# Mutations in a minibinder against GMP phosphodiesterase delta subunit domain-containing protein

Our target was the GMP phosphodiesterase delta subunit domain-containing protein from Bilateria.

Here was its sequence: MFLIAVSDDFRIEFEQADIGKNDDDAGGRFVRYQFTPQFLRLKHVTATVEFIVGNRTVNKFRMIERHYFRDSLLKSFDFEFGFCIPNSRNTCDHIYDFPQLSEEMMEKMIANPYETRSDSFYFVDDRLIMHNKADYAYDGVA

And here was the starting minibinder: RRVIAYQLLEAFPDDEEEEEAARAAFEEAYEELIEEAGDDDDDIVIVILHRLRSPKEAEEIARRRR

The predicted pose of the binder on its target:
Amino acid sequence: MFLIAVSDDFRIEFEQADIGKNDDDAGGRFVRYQFTPQFLRLKHVTATVEFIVGNRTVNKFRMIERHYFRDSLLKSFDFEFGFCIPNSRNTCDHIYDFPQLSEEMMEKMIANPYETRSDSFYFVDDRLIMHNKADYAYDGVA
Amino acid sequence: RRVIAYQLLEAFPDDEEEEEAARAAFEEAYEELIEEAGDDDDDIVIVILHRLRSPKEAEEIARRRR
């Protein structure tokens, strides 16, 4: 069975750990991604975000995500979903436009797995409600 | 007023079965959180599915945005 042609251009492995599942804590998840080195050469990375809102109006739904290598900020993203109607199902596309990385930086990121990290912060009505963390390796083999 | 929130992640699903499993988990999480909130309409519930798109899909999305 040949599986490489479709899903393996950027080979993704990840592990998740739940932190305070599904209560009113500002908990979150930790995720560990492993990509191939080719991932670093993408012009942009796109995520589709779907979300379902329960019985209460959300006046402002927003997410901020920051990416680091060894405590140096690489890029900050600010995605505003806006107003959410109760009992609504919503979809939006988030475009992650990364700055062009130098060859030296890419080599460091590939050689130092999981030293590239991100923090994702979700806000409802300006209140932090979820803080997710991720780290990244780029040494995966397709 | 509580906010009850959960996020599921998917990245470059390997096949249709994996995509269907992620969507099923997403729907199940929503049902679980609504049940946890119960009849109290003061709780805010949000369930999120964050999905990294393949390069082909990303190109199509970027083209539409221009």
């Amino acid at each position: 069975m040949f599986l490489i042609a479709v899903s393996d251009d950027f080979r993704i492995e990840f592990e998740q750990a739940d932190i305070g599942k599904n209560d009113d804590d500002a908990g979150g998840r930790f995720v560990r991604y492993q990509f191939t080195p080719q991932f670093l050469r993408l012009k942009h990375v796109t995520a589709t975000v779907e979300f379902i809102v329960g019985n209460r109006t959300v006046n402002k739904f927003r997410m901020i995500e920051r990416h680091y290598f060894r405590d140096s900020l690489l890029k900050s993203f600010d995605f505003e979903f806006g107003f959410c109607i109760p009992n609504s199902r919503n979809t939006c596309d988030h475009i992650y436009d990364f700055p062009q990385l130098s060859e030296e930086m890419m080599e460091k990121m590939i050689a130092n797995p999981y030293e590239t990290r991100s923090d994702s912060f979700y806000f409802v009505d300006d209140r932090l409600i979820m803080h997710n963390k991720a780290d990244y390796a780029y040494d995966g083999v397709a | 007023r509580r906010v009850i929130a959960y996020q599921l992640l998917e990245a470059f699903p390997d096949d249709e079965e994996e995509e269907e499993a992620a969507r099923a988990a997403f729907e199940e999480a929503y049902e679980e959180l609504i049940e946890e909130a119960g009849d109290d309409d003061d709780d805010i519930v949000i369930v999120i599915l964050h999905r990294l798109r393949s390069p082909k899909e990303a190109e199509e999305i970027a083209r539409r945005r221009r």

However plausible, the structures and binding effects were all computed, never measured.

## D41E

In silico, the D41E mutant's affinity was on par with that of the starting design, which remained our parent sequence. Binder D41, in a loop, had hydrogen bonded through its backbone to target R56. Glutamate kept the negative charge but only grazed that arginine, so the bond seemed dispensable.

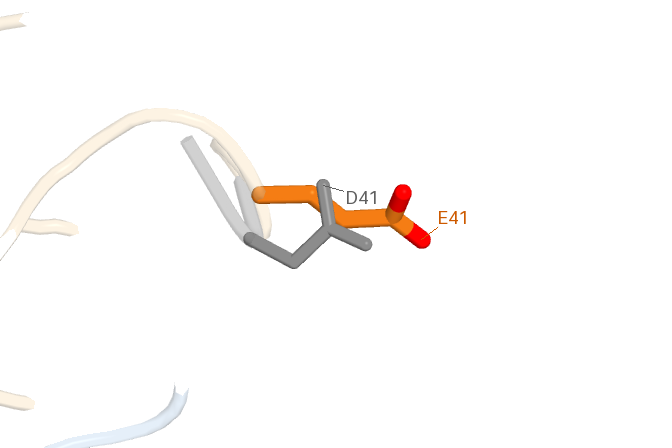
D41E, with the old side chain gray and the new one orange; target residues, blue in these close-ups, were too distant to draw here. These views use one predicted model apiece and draw its polar contacts as dashes; some don't hold up in repeat predictions, and the text doesn't count them.

## D42W

The D42W mutant was expected to bind less avidly than the parent sequence. In the same binder loop, D42 had formed a salt bridge with target R56, whereas tryptophan merely brushed target N55 and R56. Backbone hydrogen bonds to target R56 and R127 also disappeared. Added bulk was apparently a poor exchange for a complementary charge.

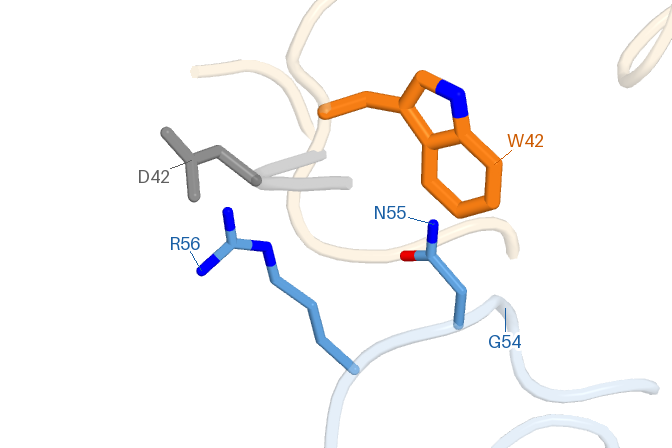
D42W beside target G54, N55 and R56.

## E32F

With E32F, affinity was predicted to stay put. This position in the binder's first helix made no lasting contact with the target as either glutamate or phenylalanine, so the new ring presumably had nothing to grip. The parent sequence was still the starting design.

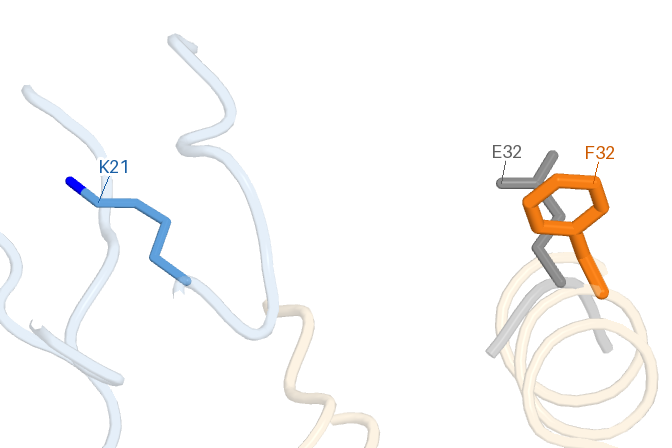
E32F with target K21.

## L9V

In silico, the L9V mutant's affinity improved over the parent sequence. In the binder's first strand, valine kept leucine's contact with target V31 and added a backbone hydrogen bond to target Q16. Its neighbors joined in: binder A5 met target M130, binder Y6 hydrogen bonded to target D18, and binder A11 reached target F14.

Why would a smaller residue do more? Valine branches close to the backbone and favors extended conformations, so it may have seated the whole strand better. L9V was carried forward into the parent sequence.

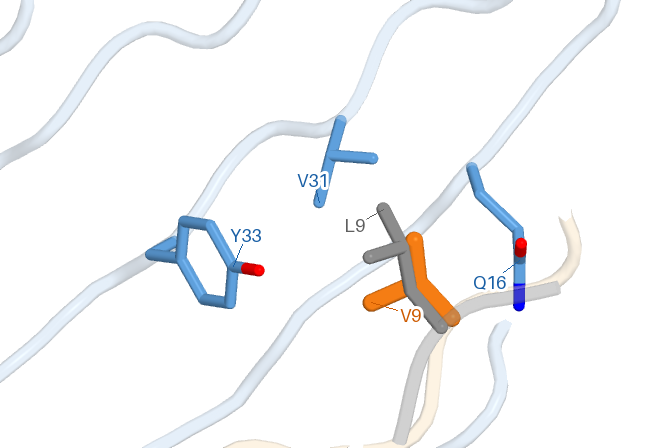
L9V with target Q16, V31 and Y33.

## V47M

The V47M mutant was expected to bind much as the parent sequence did, and was not kept. Here, in the binder's second strand, the contact was a hydrogen bond between the binder's backbone and that of target I52. Methionine preserved it, and a longer, still hydrophobic side chain seemed acceptable.

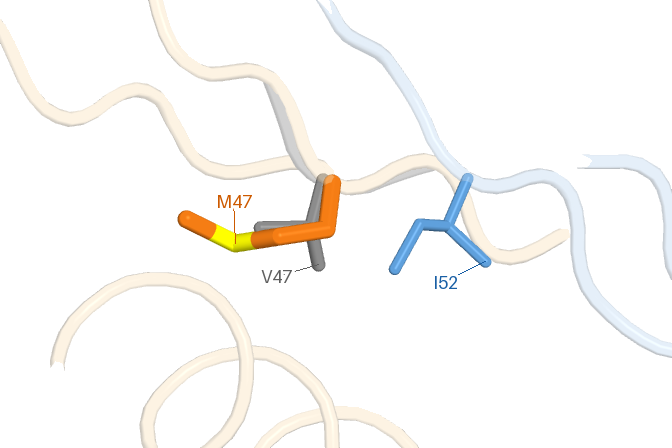
V47M beside target I52.

## P55S

With P55S, predicted affinity fell sharply below that of the parent sequence. Proline, in the binder's second helix, had rested against target F10 and L42, while serine found no stable partner. The binder shifted on the target, and its first strand lost contacts with target Q16, D18 and M130. The nonpolar proline ring had probably helped hold the binder in position.

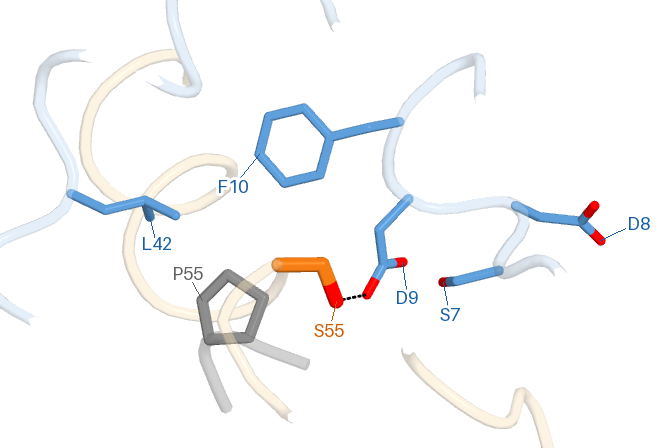
P55S with target S7, D8, D9, F10 and L42.

## P55A

In silico, the P55A mutant's affinity declined relative to the parent sequence. Alanine also gave up target F10 and L42, making only glancing contact with target T46, and contacts along the binder's second strand were rearranged. The penalty was milder than with serine, perhaps because alanine is nonpolar, but a methyl group apparently could not replace the ring. Proline stayed.

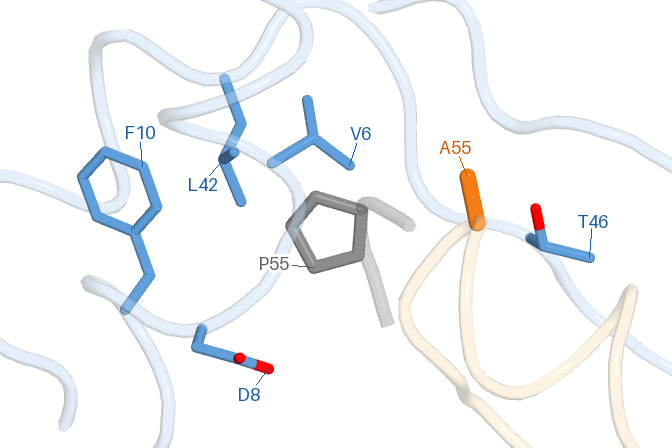
P55A with target V6, D8, F10, L42 and T46.

## A62L

The A62L mutant was expected to bind more avidly than the parent sequence. In that parent, this alanine in the binder's second helix had no persistent contact. Leucine reached target H44 and I95, plausibly covering surface that alanine was too short to bury.

Elsewhere, binder D14 and E18 gained salt bridges with target R11, which may have contributed, while binder H50 lost touch with target A47. From here, the parent sequence carried L9V+A62L.

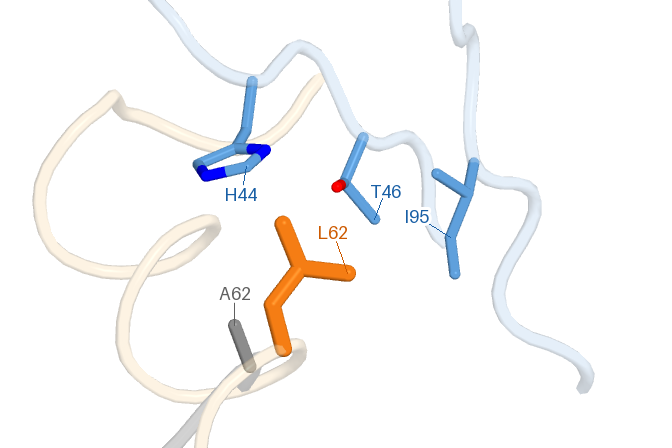
A62L with target H44, T46 and I95.

## E10V

With E10V, affinity was predicted to decrease from that of the new parent sequence. In the binder's first strand, glutamate had only skimmed target F14, and valine only skimmed target L3, so the local contacts explained little. The strand did lose its hydrogen bonds to target Q16 and D18 and its contact with target M130, suggesting an indirect cost.

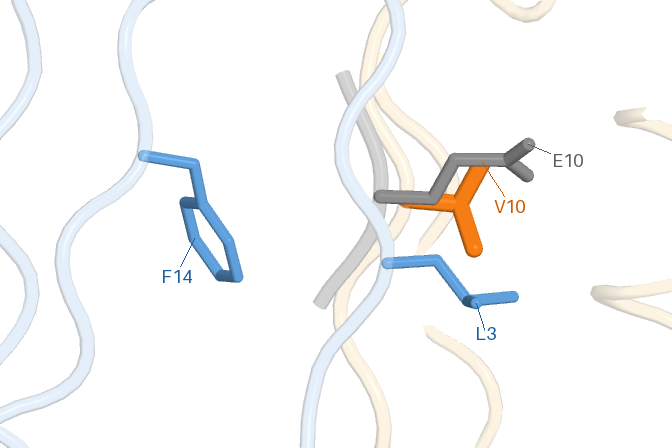
E10V with target L3 and F14.

## F12G

In silico, the F12G mutant's affinity dropped far below that of the parent sequence. From a binder loop, phenylalanine had nestled against target F10, R11 and F39. Glycine held none of them, and neighboring binder A11 lost contacts with target R11 and Y33. The likely explanation was the removal of an aromatic anchor, perhaps compounded by a floppier loop.

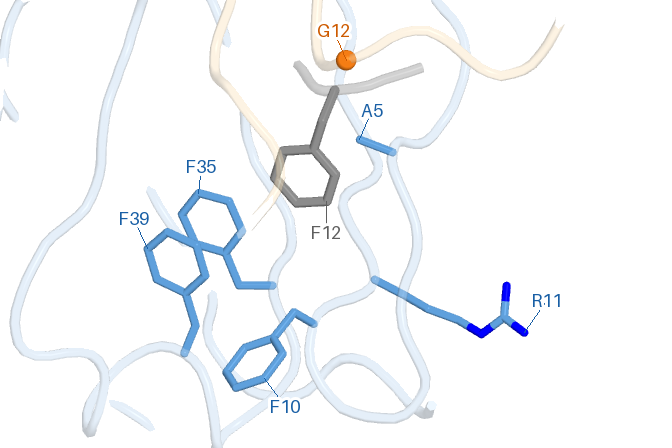
F12G with target A5, F10, R11, F35 and F39.

## H50R

The H50R mutant was expected to bind less avidly than the parent sequence. Histidine, in the binder's second strand, had lain against target V49 and hydrogen bonded to target Y96. Arginine kept both interactions, touched target A47 and added a hydrogen bond to target H94.

So why the decline? Placing a charge among largely nonpolar neighbors may have cost more than those contacts returned. The salt bridge between binder E18 and target R11 was lost as well.

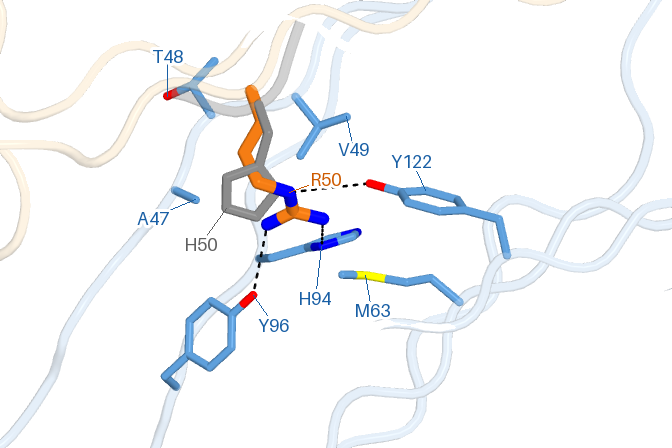
H50R among target A47, T48, V49, M63, H94, Y96 and Y122.

## R1Y

With R1Y, predicted affinity decreased relative to the parent sequence. At the binder's N-terminus, a backbone hydrogen bond to target R127 gave way to a hydrogen bond to target D125. That exchange, or the loss of arginine's charge, may have been unfavorable, although the contacts alone did not settle the reason.

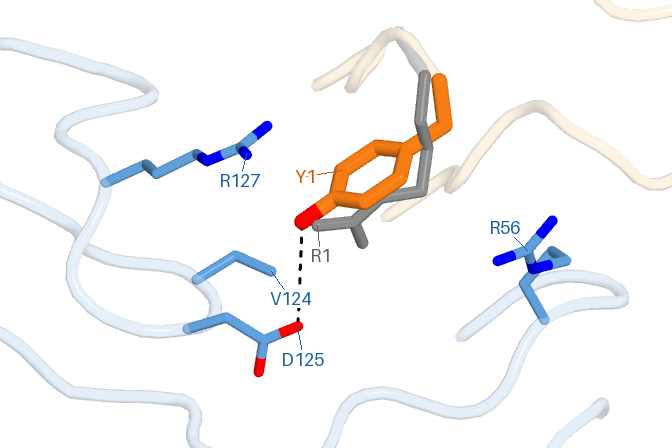
R1Y with target R56, V124, D125 and R127.

## V47S

In silico, the V47S mutant's affinity declined steeply relative to the parent sequence. The backbone bond to target I52 survived, yet over in the first strand, binder A5 lost target M130 and binder Y6 lost its hydrogen bonds to target D18 and R29. Remember that methionine was tolerated here. Together, the two mutants suggested that this position needed hydrophobic bulk, possibly to support the binder's own fold.

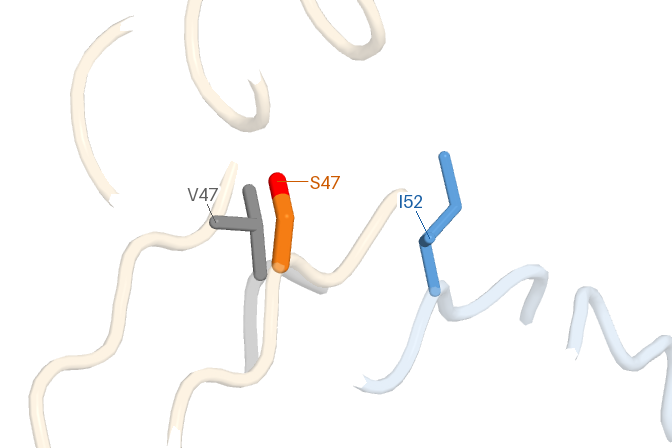
V47S beside target I52.

## V45T

The V45T mutant was expected to bind far less avidly than the parent sequence. Threonine has nearly the shape of valine, with a hydroxyl replacing a methyl, and this second-strand position kept its backbone pairing with target G54. Even so, the binder's first strand lost contacts with target Q16, D18 and M130. As at binder position 47, a polar group may have unsettled the hydrophobic packing behind the interface.

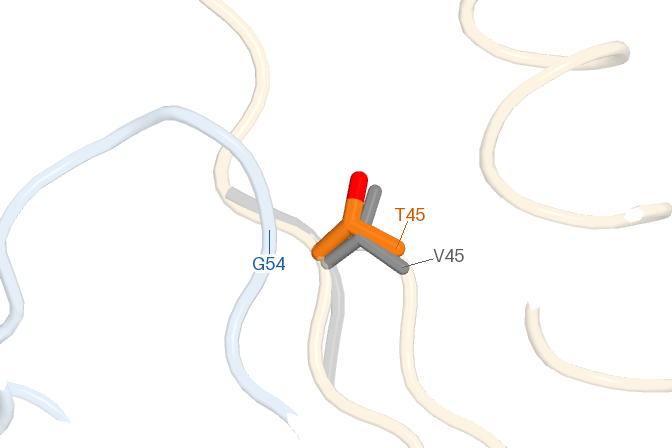
V45T beside target G54.

## H50F

With H50F, predicted affinity stayed about level with the parent sequence, and histidine was retained. Phenylalanine gave up the hydrogen bond to target Y96 but lay against that residue and target A47 and V49. Set beside the arginine result, this suggested that an uncharged ring suited the site and that the hydrogen bond was replaceable.

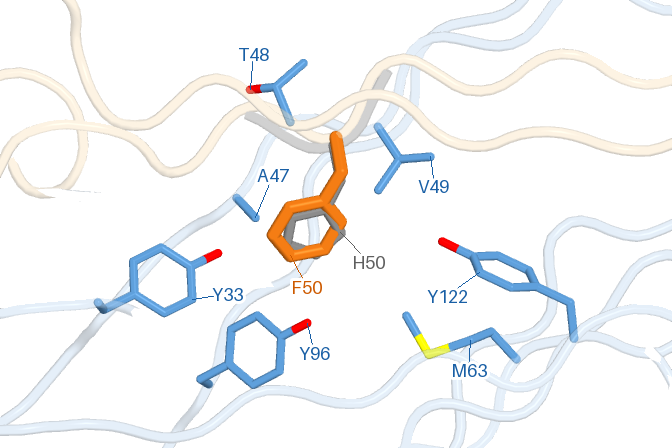
H50F among target Y33, A47, T48, V49, M63, Y96 and Y122.

## A5D

In silico, the A5D mutant's affinity was much lower than that of the parent sequence. Alanine, in the binder's first strand, had sat against target M130, whereas aspartate made no sustained contact. Hydrogen bonds from binder R1, Y6 and Q7 to target R127, D18 and Y122, respectively, also vanished. A carboxylate is costly to strip of water, and it probably fitted poorly against methionine.

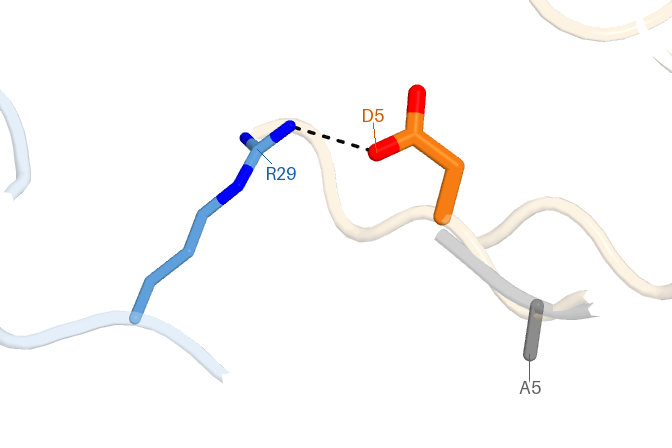
A5D near target R29, with the old binder laid onto the new pose.

## L9V+A62L

That left L9V+A62L as the best design overall, predicted to bind far better than the starting minibinder.

Here was its sequence: RRVIAYQLVEAFPDDEEEEEAARAAFEEAYEELIEEAGDDDDDIVIVILHRLRSPKEAEEILRRRR

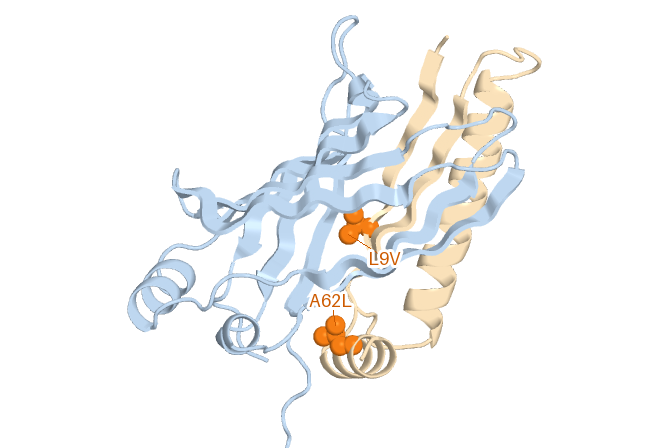
The whole final complex, with the target pale blue, the binder pale orange and the L9V+A62L side chains as orange spheres.

So what did this target want? The predictions favored a binder whose second strand and following loop paired, backbone to backbone, with target T46, T48, E50, I52 and G54. Along that strand, hydrophobic binder I46, I48 and L52 met target aromatic rings, though they were never varied. Binder positions 45 and 47 did best when nonpolar, and position 50 accepted histidine or phenylalanine.

In the binder's first strand, the models preferred alanine at position 5 against target M130 and valine at position 9 against target V31 and Y33. Beyond the strands, they favored an aromatic ring at binder position 12 against target F10 and F39, proline at 55 against target F10 and L42, and leucine at 62 against target H44 and I95.

What the predictions discouraged was stripping away binder F12 or P55, putting a hydroxyl at 45 or 47, or introducing aspartate at 5 or arginine at 50. They also favored leaving binder R1, E10 and D42 charged over the more hydrophobic replacements tried.